Designing a minibinder for a DinB-like protein

The surface this binder covers is a mostly helical patch, bordered by loops, on a DinB-like domain-containing protein from Bacteroidota. It presents aromatic rings, aliphatic side chains and several polar and charged groups to a minibinder of 87 residues. All structures and binding outcomes here are predicted by computation, not measured in a laboratory.

Target sequence: MNNNQLIQYLIDQLQAVQNGKLWVGANYTLKLNQIDEQQVFTRPLPNLHSVAEIISHLTLWRTETILKIRTGKGSKTDDCPENWLPNYQLIAIGWRKIRSNYEESLVEIIRLLTDKEDRFLQEKYYDTDFKGDYPFAFVLNGMLHHDLYHLGQLGIIIKLLKANKT

Starting binder: GFSFSFDSFGFFGSDSPDQLSLFEIARLAALDNDDPDGPLTEELAERLLSRVTYLERNTDDPTYKEMYAFLKEELRKKIERLRAAKS

Folding the sequences together gives this model.
Amino acid sequence: MNNNQLIQYLIDQLQAVQNGKLWVGANYTLKLNQIDEQQVFTRPLPNLHSVAEIISHLTLWRTETILKIRTGKGSKTDDCPENWLPNYQLIAIGWRKIRSNYEESLVEIIRLLTDKEDRFLQEKYYDTDFKGDYPFAFVLNGMLHHDLYHLGQLGIIIKLLKANKT
Amino acid sequence: GFSFSFDSFGFFGSDSPDQLSLFEIARLAALDNDDPDGPLTEELAERLLSRVTYLERNTDDPTYKEMYAFLKEELRKKIERLRAAKS
């Protein structure tokens, strides 16, 4: 009897948001394919993030989730400078590298989860931002919510960038 | 932990009436979803339009005000498409 139905459900949801059929709309891969690579570092309005800023931000927190799974504790808080790397640093890294790091971060999360049973979701890690022991269900469900929030934001940013070109 | 600091849309699970909720943001991802069984119905689009109109009127941040004005126009266009599909 395999006790990983909740783990597999979470994996399926995380994959769907990035690469699969998603109830709310086009997934991340489809939205990113709509973007002119020359515009990924452009903030569409002064106080809105660029596409590259958002993708780098998501990748950071996926990497922190990986660290939490491997070691039981993350290393960063909301105050860290890497939370929102500025566009001049992201330009130096390059869009293709930023996008590939983002895509690879999901592959690594799935690899870490694939052999877990559902009881893993009740095991605890220390959350540096919330200051306490939390079950892995908290951070994995939070990652799904975080992905969906930024997906909506990304959709708006793409439309603004297209409108600005006309 | 996760950072939920969003300069443009607020935080996950925000109950603030002055910001879009997670579900409102997620439904805006569906503006381009032409599936007739999709999550952004005419009724929901009209509710979002009212919500965004309120936010535009009541925000002091000129960037967010401009963004809400843009979203208003996008939602109007969506509602027109949805109404046309019914006739």
């Amino acid at each position: 009897m395999n006790n990983n139905q909740l783990i597999q459900y979470l994996i399926d949801q995380l994959q769907a948001v990035q690469n699969g059929k998603l109830w709310v709309g086009a997934n991340y891969t489809l939205k990113l394919n709509q973007i002119d690579e020359q515009q990924v570092f452009t903030r569409p309005l002064p106080n809105l993030h660029s596409v590259a800023e958002i993708i780098s931000h998501l990748t950071l927190w996926r990497t922190e989730t990986i660290l939490k799974i491997r070691t039981g504790k993350g290393s960063k808080t909301d105050d860290c400078p890497e939370n929102w790397l500025p566009n001049y640093q992201l330009i130096a890294i390059g869009w293709r590298k930023i996008r590939s790091n983002y895509e690879e971060s999901l592959v690594e999360i799935i690899r870490l989860l694939t052999d877990k049973e559902d009881r893993f979701l009740q095991e605890k890690y220390y959350d540096t931002d919330f200051k306490g022991d939390y079950p892995f269900a908290f951070v994995l469900n939070g990652m799904l919510h975080h992905d969906l929030y930024h997906l909506g934001q990304l959709g708006i940013i793409i439309k603004l960038l297209k409108a600005n070109k006309t | 932990g996760f950072s939920f600091s969003f300069d443009s849309f607020g935080f996950f699970g925000s109950d603030s009436p002055d910001q879009l909720s997670l579900f409102e943001i997620a439904r805006l991802a569906a503006l381009d979803n032409d599936d007739p069984d999709g999550p952004l119905t005419e009724e929901l689009a009209e509710r979002l339009l009212s919500r965004v109109t309120y936010l535009e009127r009541n925000t002091d941040d000129p960037t967010y005000k401009e963004m809400y004005a843009f979203l208003k126009e996008e939602l109007r266009k969506k509602i027109e498409r949805l109404r046309a599909a019914k006739s």

What happens when the binder has tyrosine in place of Phe4, methionine in place of Phe6, proline in place of Ala29 and valine in place of Phe70? The predicted effect is negative. Originally, Phe4 and Phe6 lie against the target's His146, Ala29 meets its Leu151, and Phe70 covers its Lys159, Leu160 and Ala163. The candidate has no reliable placement on the target. Proline may distort the binder's first helix, but no single change can be blamed.

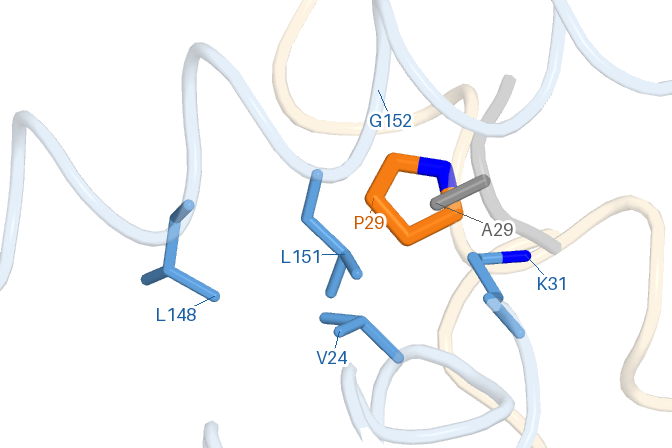
Proline (orange) in place of Ala29 (gray), with target residues including Val24, Leu148 and Leu151 in blue. Dashes in these pictures mark polar contacts in a single prediction; the text counts only contacts that most of the models share.

How does the binder fare with methionine in place of Leu28 and arginine in place of Glu74? By the model, it is less likely to bind than the starting design. Leu28, in the first helix, touches the target's Ile156, while Glu74, in the third, forms a salt bridge with its Lys159. Arginine could repel that lysine, although the new arrangement is too uncertain to tell.

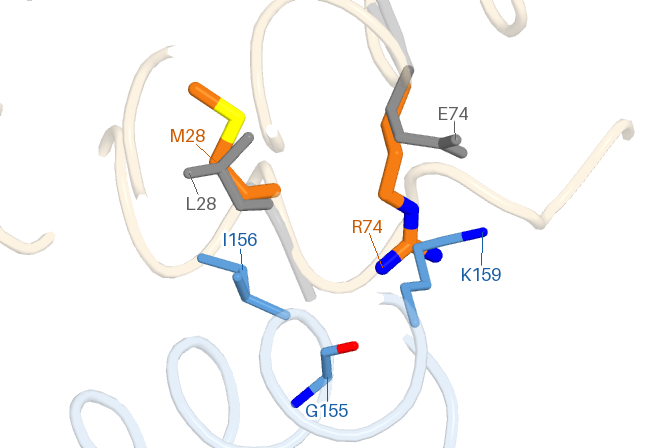
Methionine in place of Leu28 and arginine in place of Glu74, with the target's Ile156 and Lys159.

What about arginine in place of Leu31 and valine in place of Met67? This pair is predicted to be damaging. The binder's loop residue Leu31 rests against the target's Lys159, and Met67 reaches from the third helix to the target's Leu48 and Ile156. No dependable new contacts emerge, but charge repulsion from arginine and the shorter reach of valine are both plausible causes.

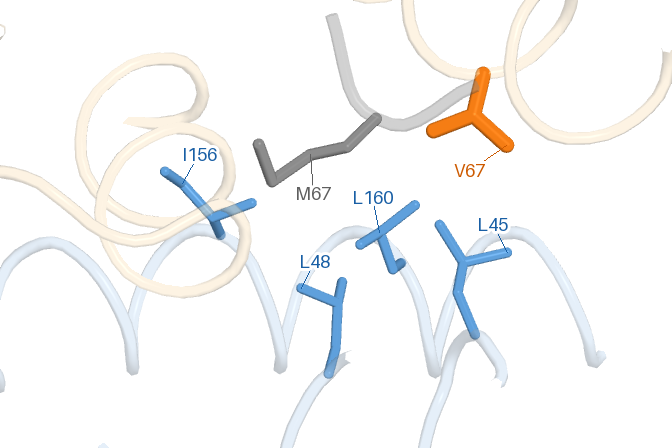
Valine in place of Met67, with the target's Leu45, Leu48, Ile156 and Leu160.

Does threonine in place of Glu74 make a difference by itself? Yes, the predicted effect is negative. Short and uncharged, threonine cannot reproduce the salt bridge to the target's Lys159, and the binder's position becomes uncertain. Because this change comes alone, it suggests that the charge pair matters.

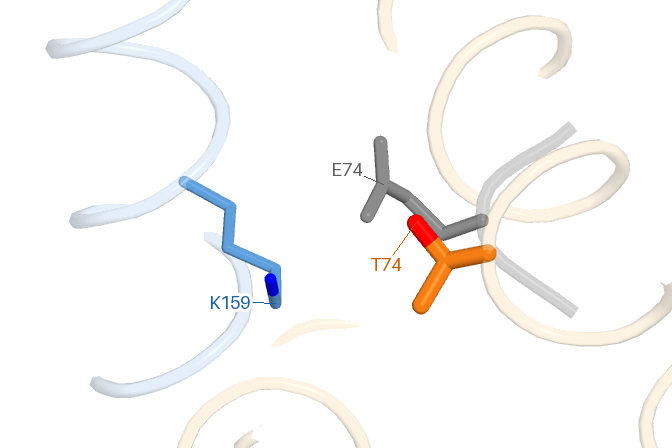
Threonine in place of Glu74, with the target's Lys159.

What follows from glutamate in place of Gly1, histidine in place of Phe2, tyrosine in place of Ala26 and glutamine in place of Phe70? The model finds this candidate less likely to bind, so the starting binder remains the best design so far. There, Gly1 makes a backbone hydrogen bond to the target's Asp127, Phe2 leans on its Trp61, and Ala26 grazes its Leu148. The candidate cannot be positioned with confidence. Losing two hydrophobic rings may hurt, as may the bulk of tyrosine.

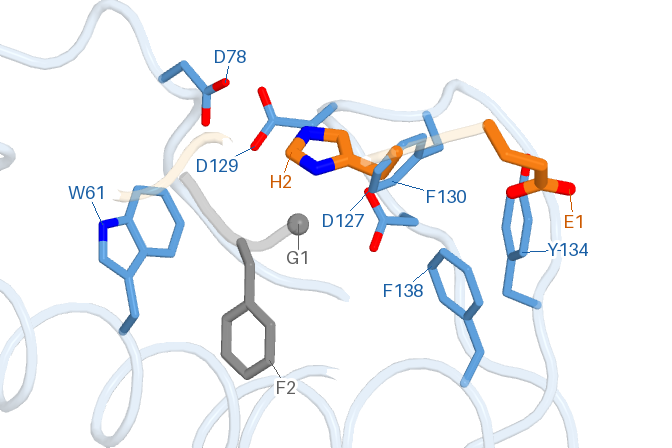
Glutamate in place of Gly1 and histidine in place of Phe2, with target residues including Trp61 and Asp127.

How does the binder respond to arginine in place of Leu22 and methionine in place of Ile25? The predicted effect is strongly positive, and both changes are carried forward. Both first-helix positions still touch the target's Tyr149. Methionine gives up isoleucine's contact with the target's Gly152 and reaches its Gln153 and Ile156. Nearby, the binder's Ala30 meets the target's Val24, and the binder's Asn33 gains hydrogen bonds to the target backbone at Trp23 and Val24. Methionine's longer, flexible chain may fit this helix better, though its effect cannot be separated from arginine's.

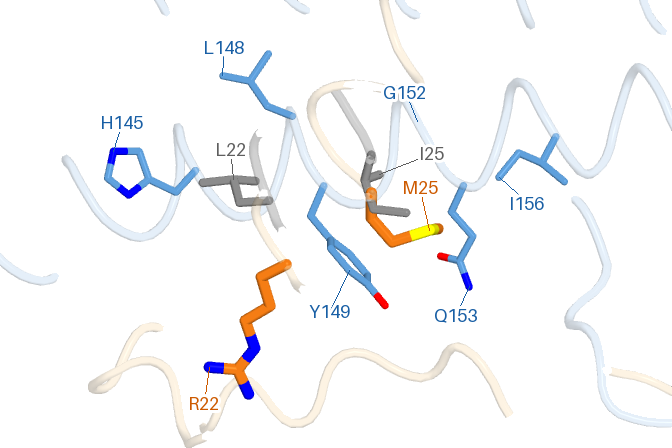
Arginine in place of Leu22 and methionine in place of Ile25, with target residues including Tyr149, Gln153 and Ile156.

What does serine in place of Thr63 do? It is predicted to be advantageous and joins the best design so far. Threonine, in the third helix, sits against the target's loop residues Leu45, Asn47 and Leu48. Serine keeps only the Asn47 contact but adds a hydrogen bond to that residue's backbone. The binder shifts, bringing its Asp61 against the same asparagine and drawing its Met25 off the target's Ile156. Removing a methyl group perhaps frees the hydroxyl to find a partner.

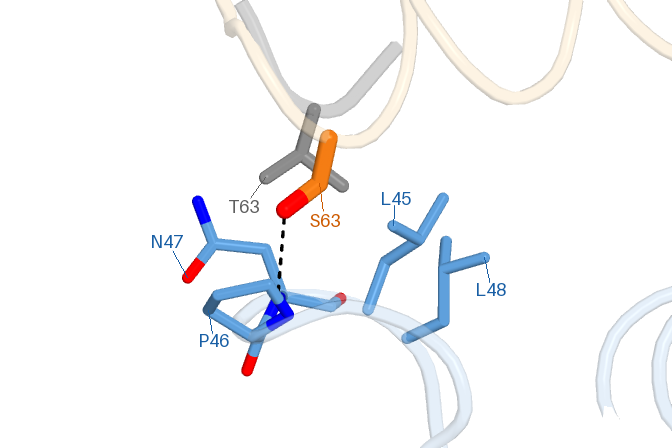
Serine in place of Thr63, with the target's loop from Leu45 to Leu48.

What if the binder takes glutamate in place of Arg22, serine in place of Leu28, lysine in place of Asp61 and aspartate in place of Glu74? By the model, it is much less likely to bind. The old residues respectively brush the target's Tyr149, cover its Ile156, hydrogen-bond to its Asn47 and pair with its Lys159. Where the new ones sit is unresolved. Aspartate keeps glutamate's charge with less reach, but any of these changes could contribute.

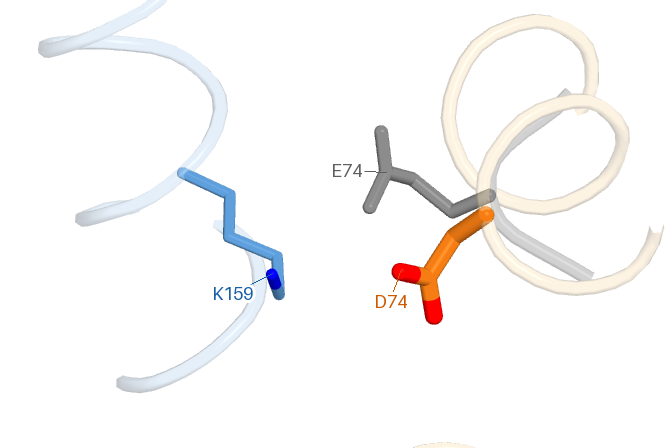
Aspartate in place of Glu74, with the target's Lys159.

Does glycine in place of Ser8 matter? It is predicted to be tolerated, with no clear gain, and is not kept. Neither residue holds a lasting contact with the target from this loop position, which may explain the indifference, although the binder's Phe12 newly touches the target's Phe130.

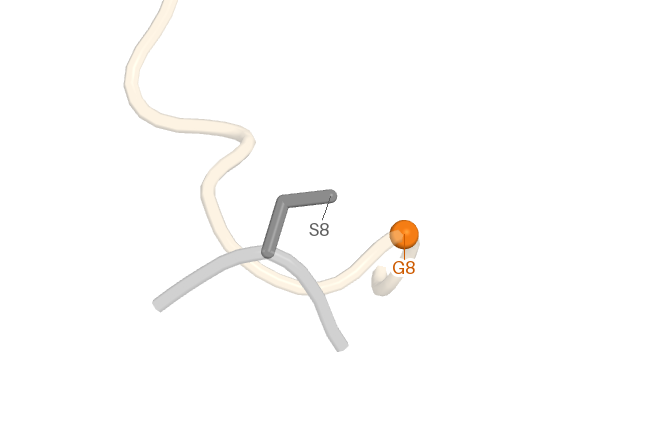
Glycine in place of the binder's Ser8.

And phenylalanine in place of Tyr64? The predicted effect is neutral, so tyrosine stays. Either ring reaches from the third helix to the target's Leu48, suggesting that the hydroxyl is dispensable. The binder moves, setting its Phe11 and Arg22 against the target's Gly142 and Tyr149 respectively, without evident benefit.

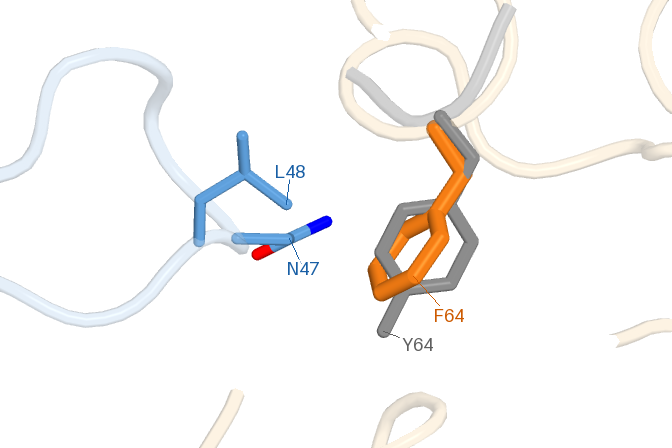
Phenylalanine in place of Tyr64, with the target's Asn47 and Leu48.

What comes of lysine in place of Ala30 and tyrosine in place of Pro39? Together they are predicted to be severely damaging. Lysine retains alanine's contact with the target's Val24, but where proline meets the target's Trp23 and Val24, tyrosine meets only Trp23. Although the binder's Met25 regains the target's Ile156, the binder's Ala26 and Ala29 leave the target's Leu148 and Leu151, and its Asn33 loses the hydrogen bond to the target's Trp23. The larger side chains may be levering part of the first helix away.

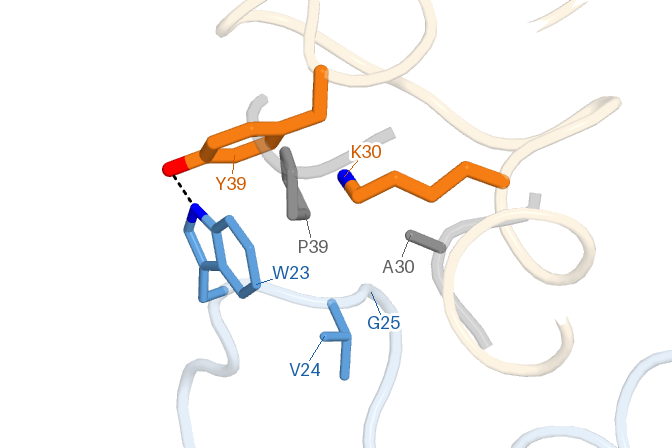
Lysine in place of Ala30 and tyrosine in place of Pro39, with the target's Trp23, Val24 and Gly25.

How does aspartate in place of Pro39 compare with the best design so far? Binding is less likely, by the model. Aspartate only skims the target's Trp23 and misses its Val24, and the binder's Asn33 loses its hydrogen bonds to both. The binder's Asp32 also switches its salt bridge from the target's Lys159 to its Lys31. A charged group probably suits this hydrophobic loop poorly.

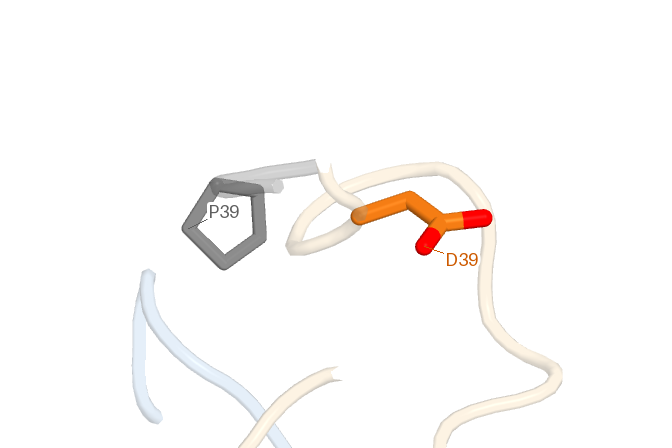
Aspartate in place of the binder's Pro39.

What is the effect of serine in place of Leu28 alone? The predicted effect is strongly negative. Leucine makes a hydrophobic contact with the target's Ile156, and with small, polar serine the binder finds no convincing position. Covering that isoleucine appears important, and this change could be enough to explain the earlier candidate that contained it.

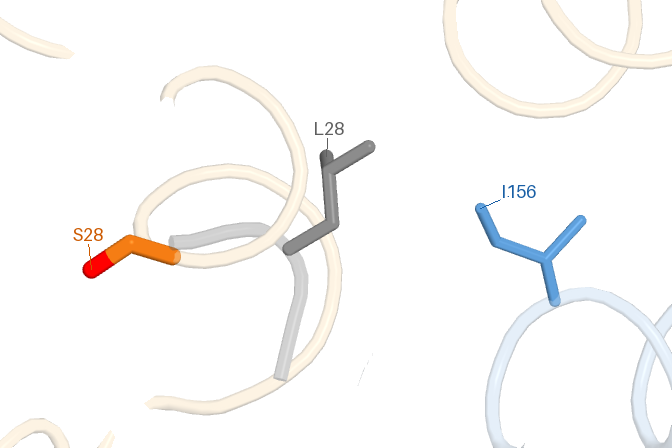
Serine in place of Leu28, with the target's Ile156.

Where do leucine in place of Arg22, phenylalanine in place of Leu28, alanine in place of Pro39 and phenylalanine in place of Tyr64 lead? The combination is predicted to be advantageous and becomes the best design so far. The restored leucine lies against the target's His145 and Tyr149, whereas arginine only brushes the tyrosine. Phe28 and Phe64 preserve contacts with the target's Ile156 and Leu48, and Ala39 keeps the target's Val24 but not its Trp23.

As the binder resettles, its Met25 regains the target's Ile156, and its Ala29 touches the target's Val24 and makes a backbone hydrogen bond to the target's Lys31. The binder's Asp32 loses its salt bridge to the target's Lys159, and its Asn33 lets go of the target backbone. Better hydrophobic packing may outweigh these losses, but no one change earns the credit.

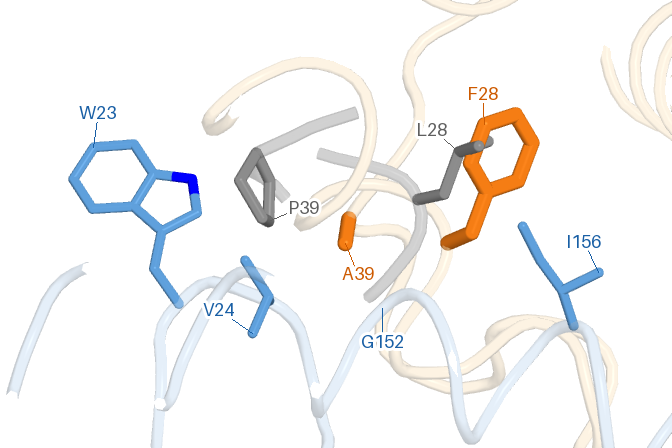
Phenylalanine in place of Leu28 and alanine in place of Pro39, with the target's Trp23, Val24 and Ile156.

Does glutamine in place of Asp7 alter the outlook? By the model, the candidate is about as likely to bind, and it is set aside. The loop aspartate rests on the target's His49 and Trp84, while glutamine, in a shifted binder, just grazes the target's Asp78 and Asp129. The contacts do not explain the even result.

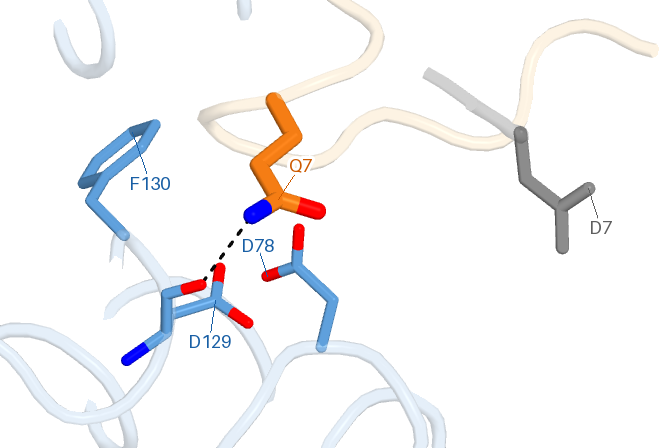
Glutamine in place of Asp7, with the target's Asp78, Asp129 and Phe130.

What about threonine in place of Gly1? It is predicted to be tolerated but is not adopted. Glycine by now has only glancing contacts, including the target's Trp61 and Asp127, and threonine holds none steadily. The binder shifts and its Phe9 leaves the target's His146 at little apparent cost, so the terminal residue seems to contribute little.

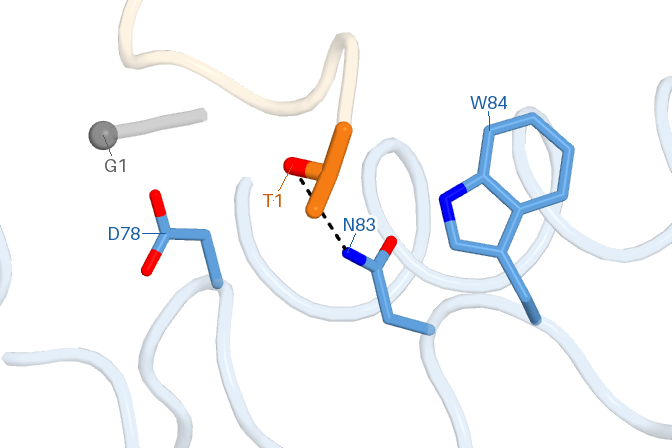
Threonine in place of Gly1, with the target's Asp78, Asn83 and Trp84.

The best design overall differs from the start by Met25, Phe28, Ala39, Ser63 and Phe64, and by the model it is much more likely to bind.

Final binder: GFSFSFDSFGFFGSDSPDQLSLFEMARFAALDNDDPDGALTEELAERLLSRVTYLERNTDDPSFKEMYAFLKEELRKKIERLRAAKS

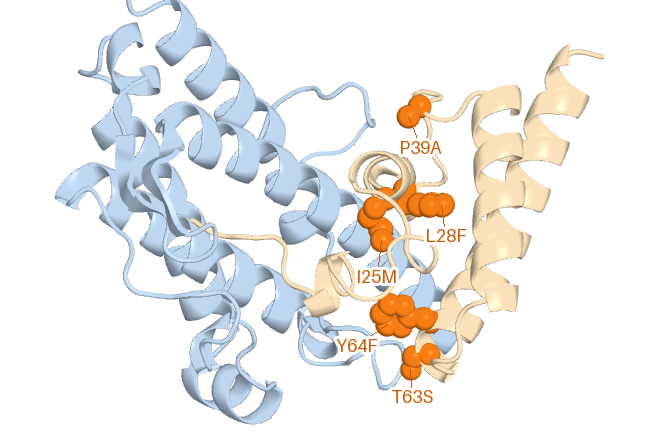
The final complex, with the target pale blue, the binder pale orange and the side chains that differ from the start as orange spheres.

For this target, the predictions favor hydrophobic cover along its helix from His145 to Ala163. The binder supplies this with Leu22, Met25, leucine or phenylalanine at position 28, and Met67, Phe70 and Leu71 from the third helix. Its Phe2 and Phe9 add aromatic contacts around the target's His146, though neither is tested alone. Around this core, the predictions favor glutamate at binder position 74, facing the target's Lys159, and serine at 63, hydrogen-bonded to the target's Asn47. Either tyrosine or phenylalanine serves at binder position 64, and positions 1, 7 and 8 accept the alternatives tried. Beside the target's Trp23 and Val24, the favored designs keep compact, nonpolar residues: alanine at binder positions 29 and 30, and proline or alanine at 39. The predictions argue against serine at 28, threonine at 74, aspartate at 39, and bulky side chains at 30 and 39 together.